# Reading a minibinder's interface with a DNA repair enzyme

The target is a methylated-DNA–[protein]-cysteine S-methyltransferase from Chloroflexota, or possibly one domain of it. The site combines a β-strand, the side chains around it and a nearby proline-containing loop.

Target: MKFCIIETALGWLGLVLSSAEEARDGGLGDLSDRLCRYARGEPVAFPDALDFAAATPFQRAVWQATQEIPYGQTRSYGWLAARVGKPRAARAVGQAMAANPWPIIVPCHRVISSNGRLGGYGGGLDMKERLLLLEGAIDG

Starting binder, 68 residues: MKAIRKFLRNLAPSSGIAIFMFWMDDDPVVVGPSVFEARGLEPLDEDSEEYQELVRELRELMEEARKQ

A model of the two together, with the target as the first chain:
């Protein structure tokens, strides 16, 4: 297992590579640079391949659908529930969002309540608001 | 870096990449309690020696990174 920390305009981020990932050429690739650029306000894409082996089928569906939400936009928990074929499961969608192991790459901060309230976020609501303001997804 | 490696073994996936966030406007704030609870882990006690050692190791890494 290898790890590094990077200083960004949003604060410090830690990146962890599994022992299997350490054996592959390239390691992190340009992910550190893309995260730094994102933190400065660039609309950076994160097409990184993610390992869903530990995810339940529901978690995987929710996280993959979350990746469809464009930079600078938001969607509701209900929209996401409907998108994954479980339209009555908005609460369960919220639970899957809290378990997200890839913040920013899976942009769970872009999922908010239908009334415009932020709901929850694993990094705290202050950080969720910072990310949404950074992207221009909400007005200050 | 023994405390950091122990902490990361609880969060690292069996394969691929994981990200953890800690905000440090003033001092290190390691991954919030909701992330631990969602993963079925016991949140770190901020008063524990284990947490304090983790914070010391993170500060060392930050100081080294800034010298470059």
């Amino acid at each position: 297992m290898k790890f590094c920390i990077i200083e960004t305009a949003l604060g410090w981020l830690g990146l962890v590579l599994s022992s299997a990932e350490e054996a592959r050429d390239g390691g992190l690739g340009d992910l550190s640079d893309r995260l730094c650029r994102y933190a400065r306000g660039e609309p950076v894409a994160f097409p990184d391949a993610l390992d869903f082996a530990a995810a339940t089928p529901f978690q995987r569906a929710v996280w993959q659908a979350t990746q469809e939400i464009p930079y600078g936009q938001t969607r509701s928990y209900g929209w996401l529930a409907a998108r994954v074929g479980k339209p009555r499961a908005a609460r369960a969608v919220g639970q899957a969002m809290a378990a997200n192991p890839w913040p920013i790459i899976v942009p769970c901060h872009r999922v908010i309540s239908s009334n415009g309230r932020l709901g929850g976020y694993g990094g705290g609501l202050d950080m969720k608001e910072r990310l949404l303001l950074l992207e221009g997804a909400i007005d200050g | 870096m023994k405390a950091i490696r122990k902490f990361l073994r609880n969060l690292a996936p069996s394969s691929g990449i994981a990200i953890f966030m800690f905000w440090m406007d003033d001092d290190p704030v390691v991954v919030g309690p909701s992330v631990f609870e969602a993963r079925g882990l016991e949140p770190l006690d901020e008063d524990s020696e284990e947490y304090q050692e983790l914070v010391r190791e993170l500060r060392e890494l930050m100081e080294e990174a800034r010298k470059q």

All structures and changes in binding here are predicted, not measured. Mutations always refer to the binder, and each design is built on the incumbent, the best so far.

## Design 1

Problem: Could you tell me whether Arg5→Val/Ala18→Met/Trp23→Met improves affinity?

Solution: No, predicted affinity drops. In the starting binder, Arg5 rests on target Phe3, Ala18 pairs its backbone with target Val16, and Trp23 covers target Met127. Shrinking two contacting side chains may cost packing, but the variant cannot be placed reliably, so its contacts are unknown.

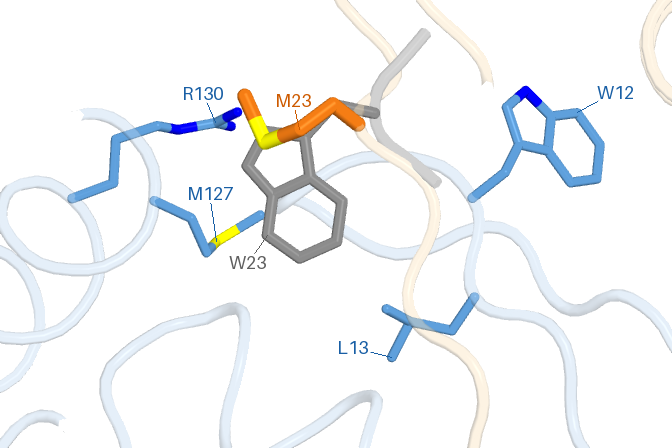
Trp23→Met, with the old side chain gray, the new one orange, and target residues including Trp12 and Met127 blue. The close-ups each come from a single predicted structure, whose polar contacts are dashed; a bond that most other predictions lack is treated as absent in the text.

## Design 2

Problem: Does Leu8→Asn/Ser14→Asn/Ile17→Val cost us anything in binding?

Solution: Yes, much predicted binding is lost, and the pose becomes uncertain. Ser14 only grazes the target, and Ile17 bonds to target Trp102 through its backbone. The likeliest culprit is polar asparagine replacing Leu8, which nestles among target Met1, Phe3 and Val16.

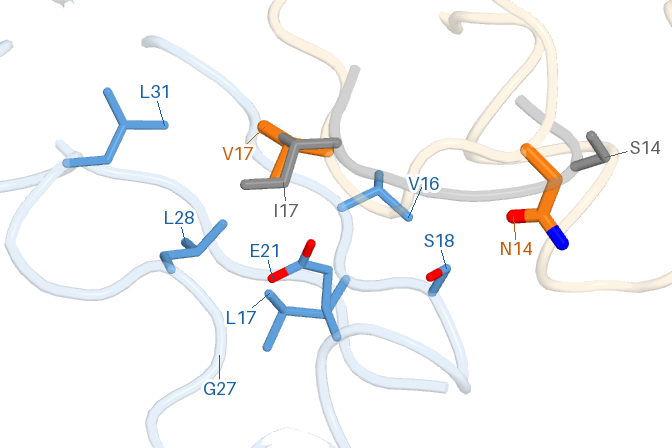
Ile17→Val and Ser14→Asn near target Val16, Leu17 and Ser18.

## Design 3

Problem: In your view, is Pro13→Val/Phe22→Leu/Asp25→Ala/Ala38→Ile a gain or a loss?

Solution: A predicted loss, with no dependable pose. Pro13 and Asp25 make little contact. Leucine may cover target Ile5, Trp12 and Leu13 less fully than Phe22 does, while isoleucine may crowd target Ala98 and Ala99, where Ala38 sits.

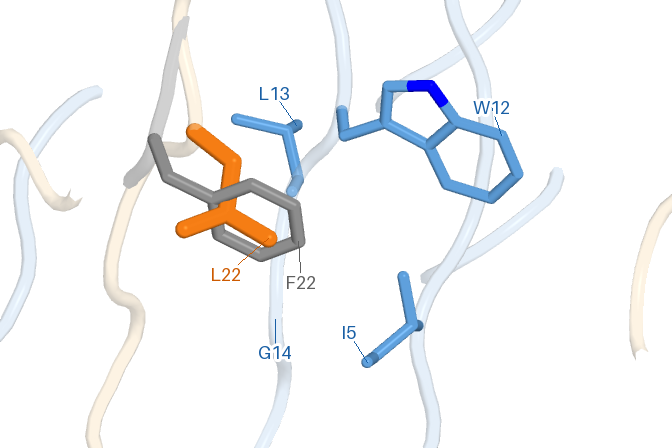
Phe22→Leu beside target Ile5, Trp12 and Leu13.

## Design 4

Problem: How should Ile4→Leu/Phe20→Trp/Phe22→Lys/Met62→Arg rank against the incumbent?

Solution: Below it in predicted binding. Ile4 meets target Phe3, and Phe20 lies over target Gly14 and Val16. Phe22 and Met62 both pack against target Trp12, so two charges arrive at a greasy patch. That is a plausible cause, though no trustworthy pose confirms it.

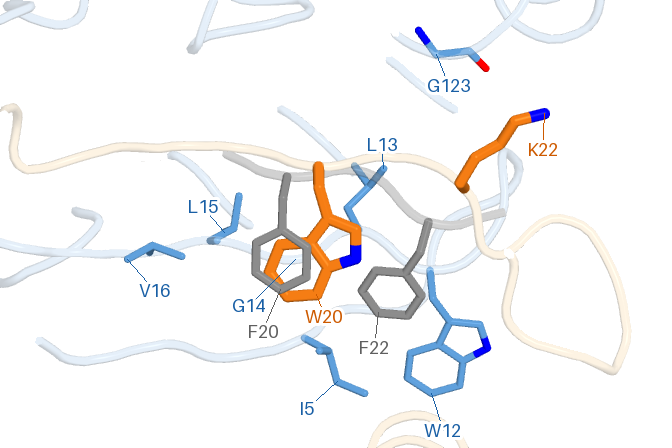
Phe20→Trp and Phe22→Lys near target Trp12, Gly14 and Val16.

## Design 5

Problem: Would you say Pro13→Asn/Phe20→His/Ala65→Trp improves affinity?

Solution: No, computed affinity falls, and the placement is unclear. Target Gly14 has no side chain, leaving a flat spot that probably suits Phe20 better than polar histidine. Tryptophan may also be too bulky where Ala65, in the third helix, meets target Trp12.

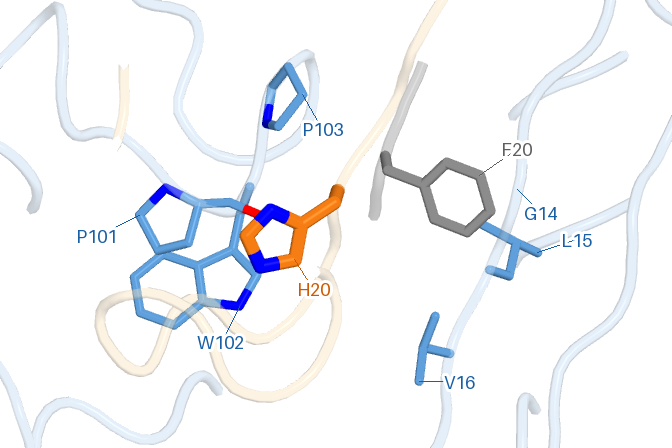
Phe20→His, laid onto the earlier design's pose, near target Gly14 and Val16.

## Design 6

Problem: Do we pay anything in binding for Leu8→Lys/Phe22→Gln/Leu61→Asn?

Solution: Yes, the predicted cost is large, and no convincing complex emerges. The three original side chains together cover target Met1, Phe3, Ile5, Trp12, Leu13 and Val16. Their polar replacements would presumably give up water there without finding hydrogen-bond partners.

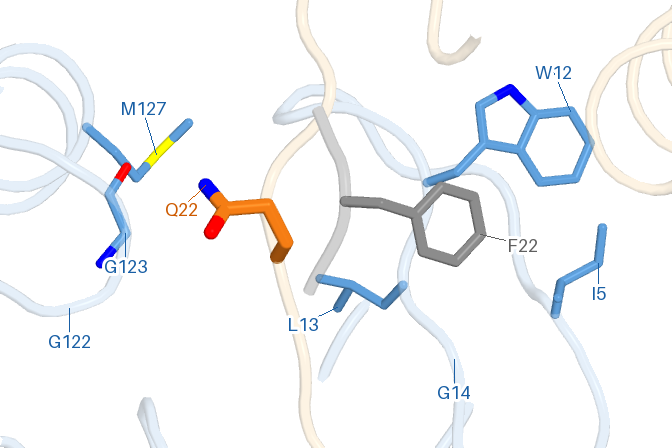
Phe22→Gln, overlaid on the earlier design's pose, near target Ile5, Trp12 and Leu13.

## Design 7

Problem: Would you kindly judge Pro13→Leu/Leu58→Glu/Leu61→Val/Met62→Phe a gain or a loss?

Solution: A heavy predicted loss, without a settled pose. In the third helix, Leu58 brushes target Ile5, Leu61 packs on target Phe3 and Ile5, and Met62 meets target Trp12. Adding a charge and reshaping two neighbors may spoil this face or the binder's own fold.

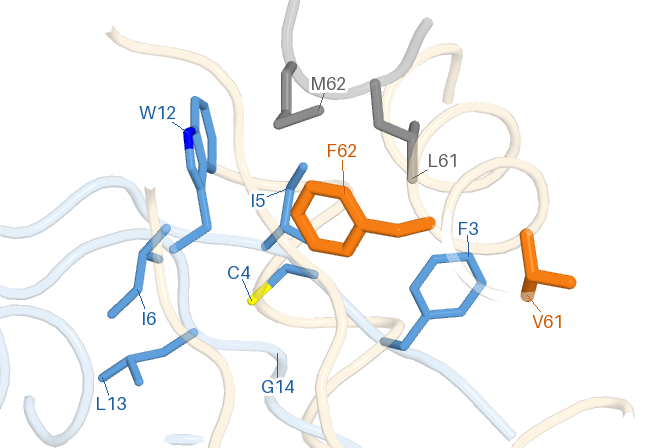
Leu61→Val and Met62→Phe, placed on the earlier design's pose, near target Phe3, Ile5 and Trp12.

## Design 8

Problem: Where does Leu8→Tyr/Leu58→Met/Arg66→Phe stand against the incumbent?

Solution: Far below it in predicted binding, with its position unresolved. Phenylalanine cannot keep Arg66's salt bridge to target Glu7, and tyrosine may overfill Leu8's place beside target Phe3. Larger and polar replacements for Leu8 have both accompanied steep losses, suggesting that size and greasiness each matter.

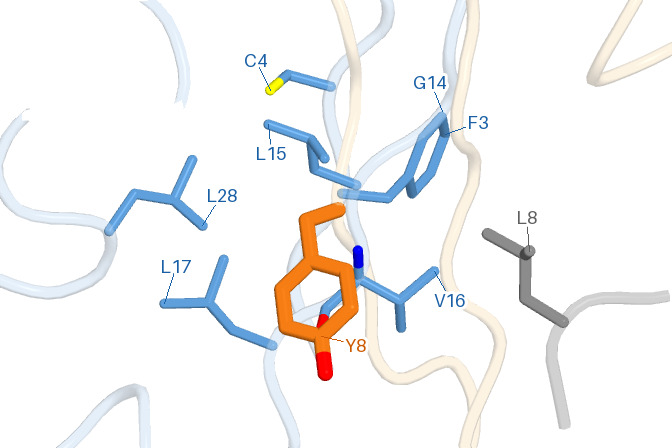
Leu8→Tyr, set on the earlier design's pose, near target Phe3 and Val16.

## Design 9

Problem: Can you tell me whether Arg5→Met/Ser14→Thr/Ile19→Val improves affinity?

Solution: No, predicted affinity is steady, and the incumbent stays. Position 5 trades target Phe3 for Met1, while Thr14 remains peripheral. Val19 keeps target Leu15 and Pro103, loses Ile105, and gains a backbone hydrogen bond to Pro101. These exchanges appear to cancel.

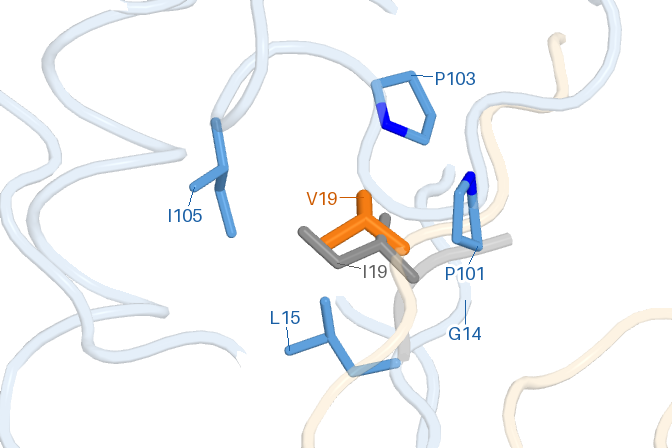
Ile19→Val among target Leu15, Pro101, Pro103 and Ile105.

## Design 10

Problem: Does Ile17→Leu/Phe20→Gly/Ser34→Gln/Val35→His cost us binding?

Solution: Yes, modelled binding weakens, and the pose is doubtful. Glycine removes Phe20's ring and tends to destabilize strands. Ser34 and Val35, in the second helix, respectively hydrogen-bond to and pack on target Gly122, where larger residues may fit poorly.

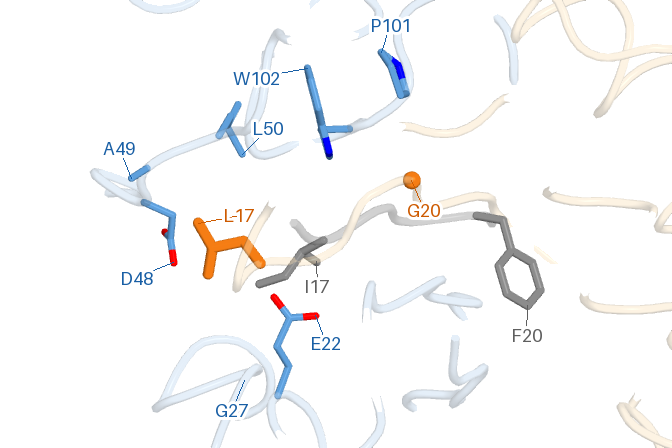
Ile17→Leu and Phe20→Gly, with target residues including Pro101 and Trp102.

## Design 11

Problem: Is Ala12→Leu/Ile17→Leu/Met21→Phe/Arg39→His a gain or a loss, do you think?

Solution: A predicted gain, and it becomes the incumbent. Where Ala12 only skims the surface, Leu12 packs on target Met1, Val16, Leu17 and Ser18. The binder's Leu17 keeps its backbone bond to target Trp102 and adds packing on that residue and the target's Leu17.

Phe21 retains methionine's contacts with target Leu13, Pro103 and Ile104 and also reaches Met127, which binder Trp23 releases. His39 touches target Pro101, as arginine does. Fuller hydrophobic coverage probably explains the gain, though no single mutation can claim it.

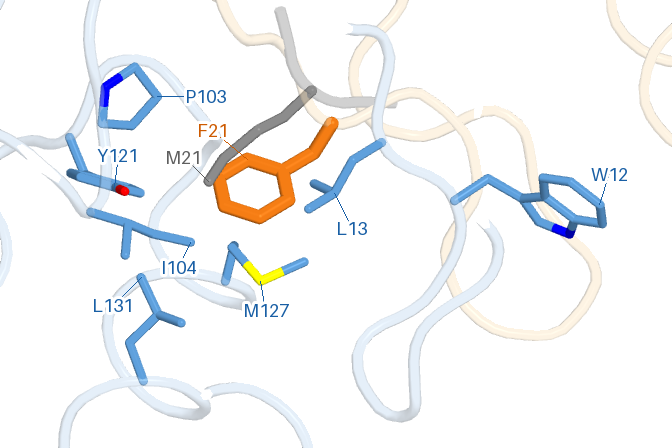
Met21→Phe among target Leu13, Pro103, Ile104 and Met127.

## Design 12

Problem: How should we rank Ala18→Tyr/Phe20→Arg/Phe21→Met against the incumbent?

Solution: Far below it in predicted binding, with no credible pose. Arginine puts a charge where Phe20 covers target Phe3, Gly14 and Val16. Tyrosine may crowd the strand pairing at Ala18, and restoring methionine may surrender Phe21's reach to target Met127.

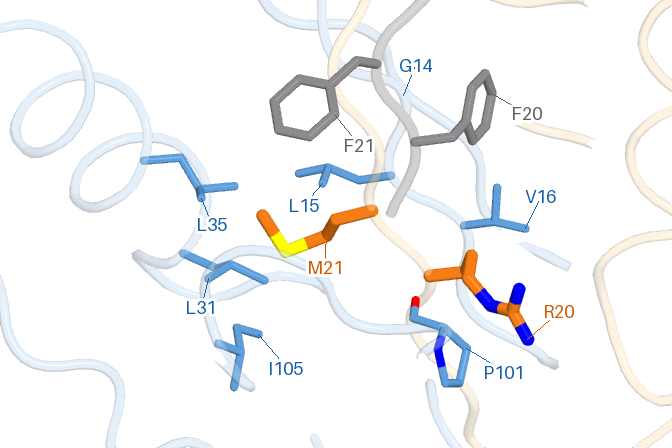
Phe21→Met and Phe20→Arg, laid onto the earlier design's pose, near target Gly14, Leu15 and Val16.

## Design 13

Problem: Might you tell me whether Gly16→Pro/Trp23→Glu/Asp25→Lys improves affinity?

Solution: No, predicted affinity drops. Pro16 keeps the backbone bond to target Ser18 and adds contacts with target Glu21 and Asp51. However, Glu23 loses Trp23's packing and backbone bond with target Trp12, and Lys25 loses the salt bridge that Asp25 makes with target Arg130 in this incumbent. Those losses seem to dominate.

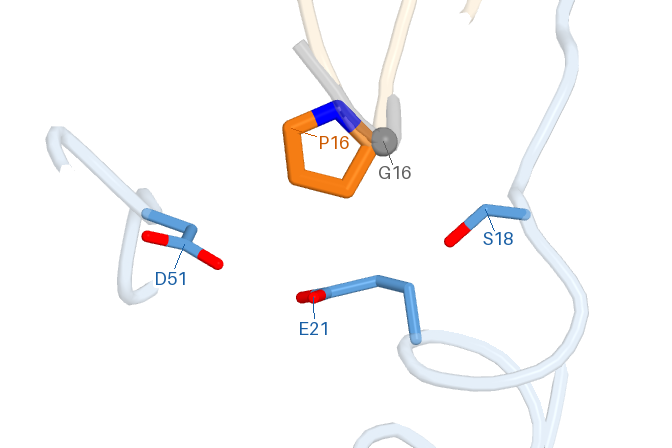
Gly16→Pro beside target Ser18, Glu21 and Asp51.

## Design 14

Problem: Is there a binding cost to Leu12→Phe/Phe20→Leu/Ala65→Glu?

Solution: Yes, binding is expected to weaken, and the arrangement is uncertain. Phenylalanine may overfill Leu12's niche, leucine lacks Phe20's flat ring, and glutamate brings charge to where Ala65 meets target Ile5 and Trp12. Any of them could be responsible.

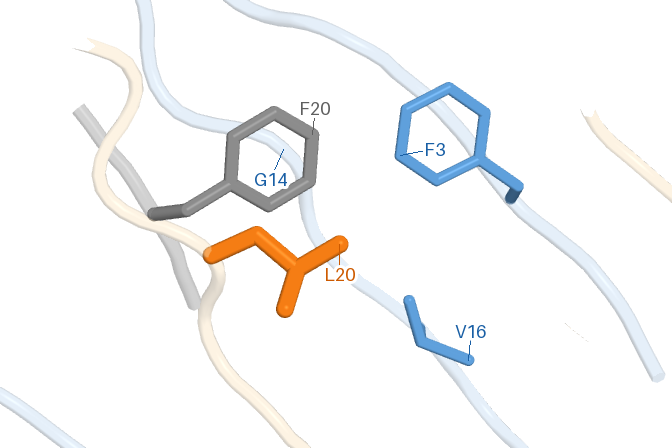
Phe20→Leu over target Phe3, Gly14 and Val16.

## Design 15

Problem: Would you call Ser14→Lys/Ser15→Ala/Leu61→Val a gain or a loss?

Solution: A predicted loss, lacking a reliable pose. Ser14 lies at the rim near target Ala54, and Ser15 touches target Trp102. Valine is shorter than Leu61 and less comfortable in a helix, so it may weaken the contact with target Phe3.

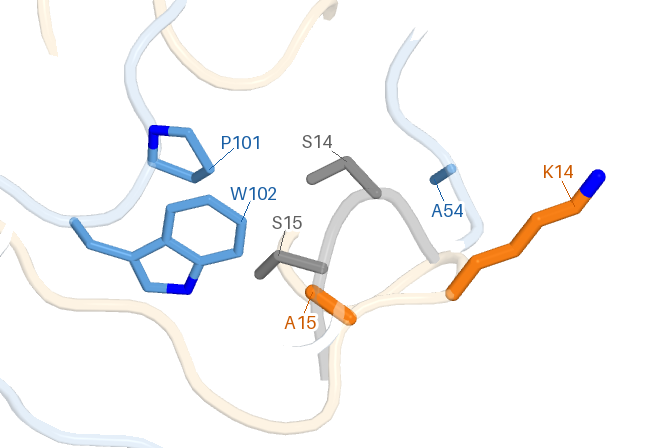
Ser15→Ala and Ser14→Lys near target Ala54, Pro101 and Trp102.

## Design 16

Problem: How does Gly16→Ser/Pro28→Asn/Gly32→Asp rank against the incumbent?

Solution: Far above it in predicted binding, so these mutations carry forward. Ser16 keeps the backbone bond to target Ser18 and touches target Glu21, much as proline does in design 13. Positions 28 and 32 make no lasting contact before or after.

Elsewhere, binder Leu17 reaches target Leu31, while backbone bonds to target Pro101 and Trp12 are lost. The contacts do not explain so large a gain; a better-supported binder fold is one possibility.

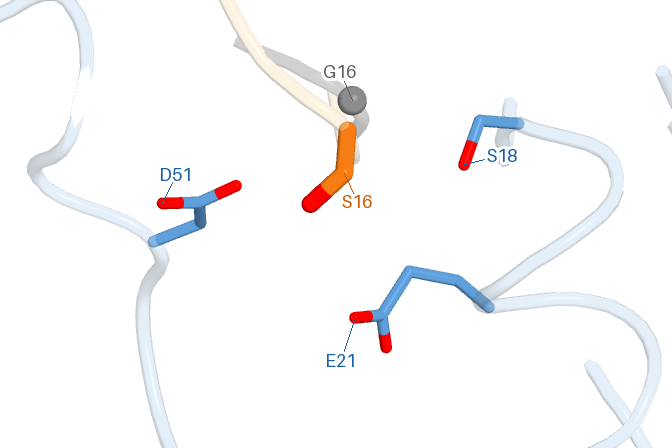
Gly16→Ser beside target Ser18, Glu21 and Asp51.

## Design 17

Problem: Could you say whether Ile4→Leu/Ser15→Ala/Asp25→Lys improves affinity?

Solution: Yes, predicted affinity improves, giving a new incumbent. Leu4 keeps the contact with target Phe3. Ala15 packs on target Pro101 and Trp102, which serine now only grazes, and binder Ile19 regains its backbone bond to Pro101. Asp25 has no steady partner in the preceding incumbent, so lysine forfeits no salt bridge.

A nonpolar methyl group plausibly suits those two target rings. Still, each of these mutations also appears in a losing design, so their effects cannot be judged apart from their companions.

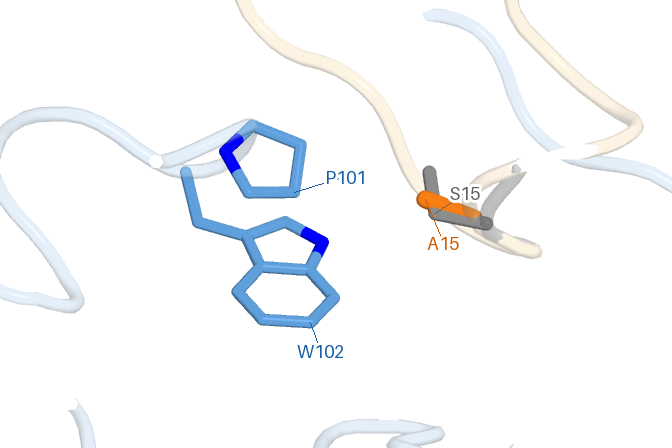
Ser15→Ala against target Pro101 and Trp102.

## What the target wants

Design 17 is the overall best, combining the mutations of designs 11, 16 and 17. It is predicted to bind far better than the start, with a confidently modelled interface.

Final binder: MKALRKFLRNLLPSASLAIFFFWMKDDNVVVDPSVFEAHGLEPLDEDSEEYQELVRELRELMEEARKQ

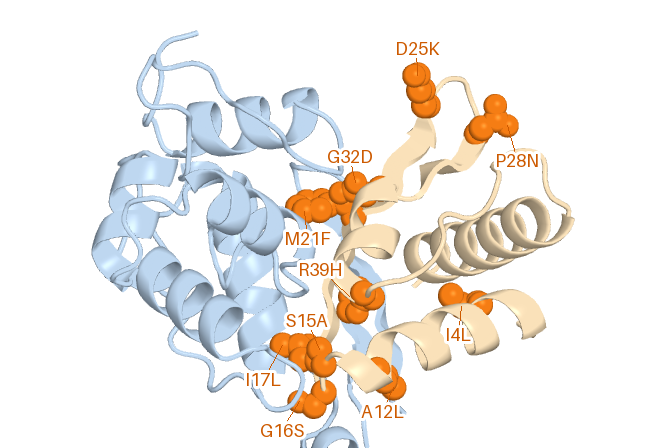
The final complex, target pale blue and binder pale orange, with side chains that differ from the start as orange spheres.

The predictions favor a binder strand that pairs with the target's, through backbone bonds from binder positions 16, 18, 20 and 22 to target Ser18, Val16, Gly14 and Trp12. Along it, they favor phenylalanine at 20, 21 and 22, and aliphatic side chains at 17 and 19 against the target's Pro101–Ile105 loop. Small residues at 15, 16 and 18 fit, as does Trp23 by target Met127.

Around that strand, they favor binder leucines at 4, 8, 12 and 61 over the target's Met1, Phe3 and Val16 patch. Binder Met62 and Ala65 cover target Trp12, while Arg66 pairs with target Glu7.

They disfavor polar or charged side chains on these hydrophobic surfaces, extra bulk at binder positions 8, 12, 18 and 65, and replacing Phe20, Phe22 or Leu61. Because mutations always arrive in groups, these preferences remain inferences.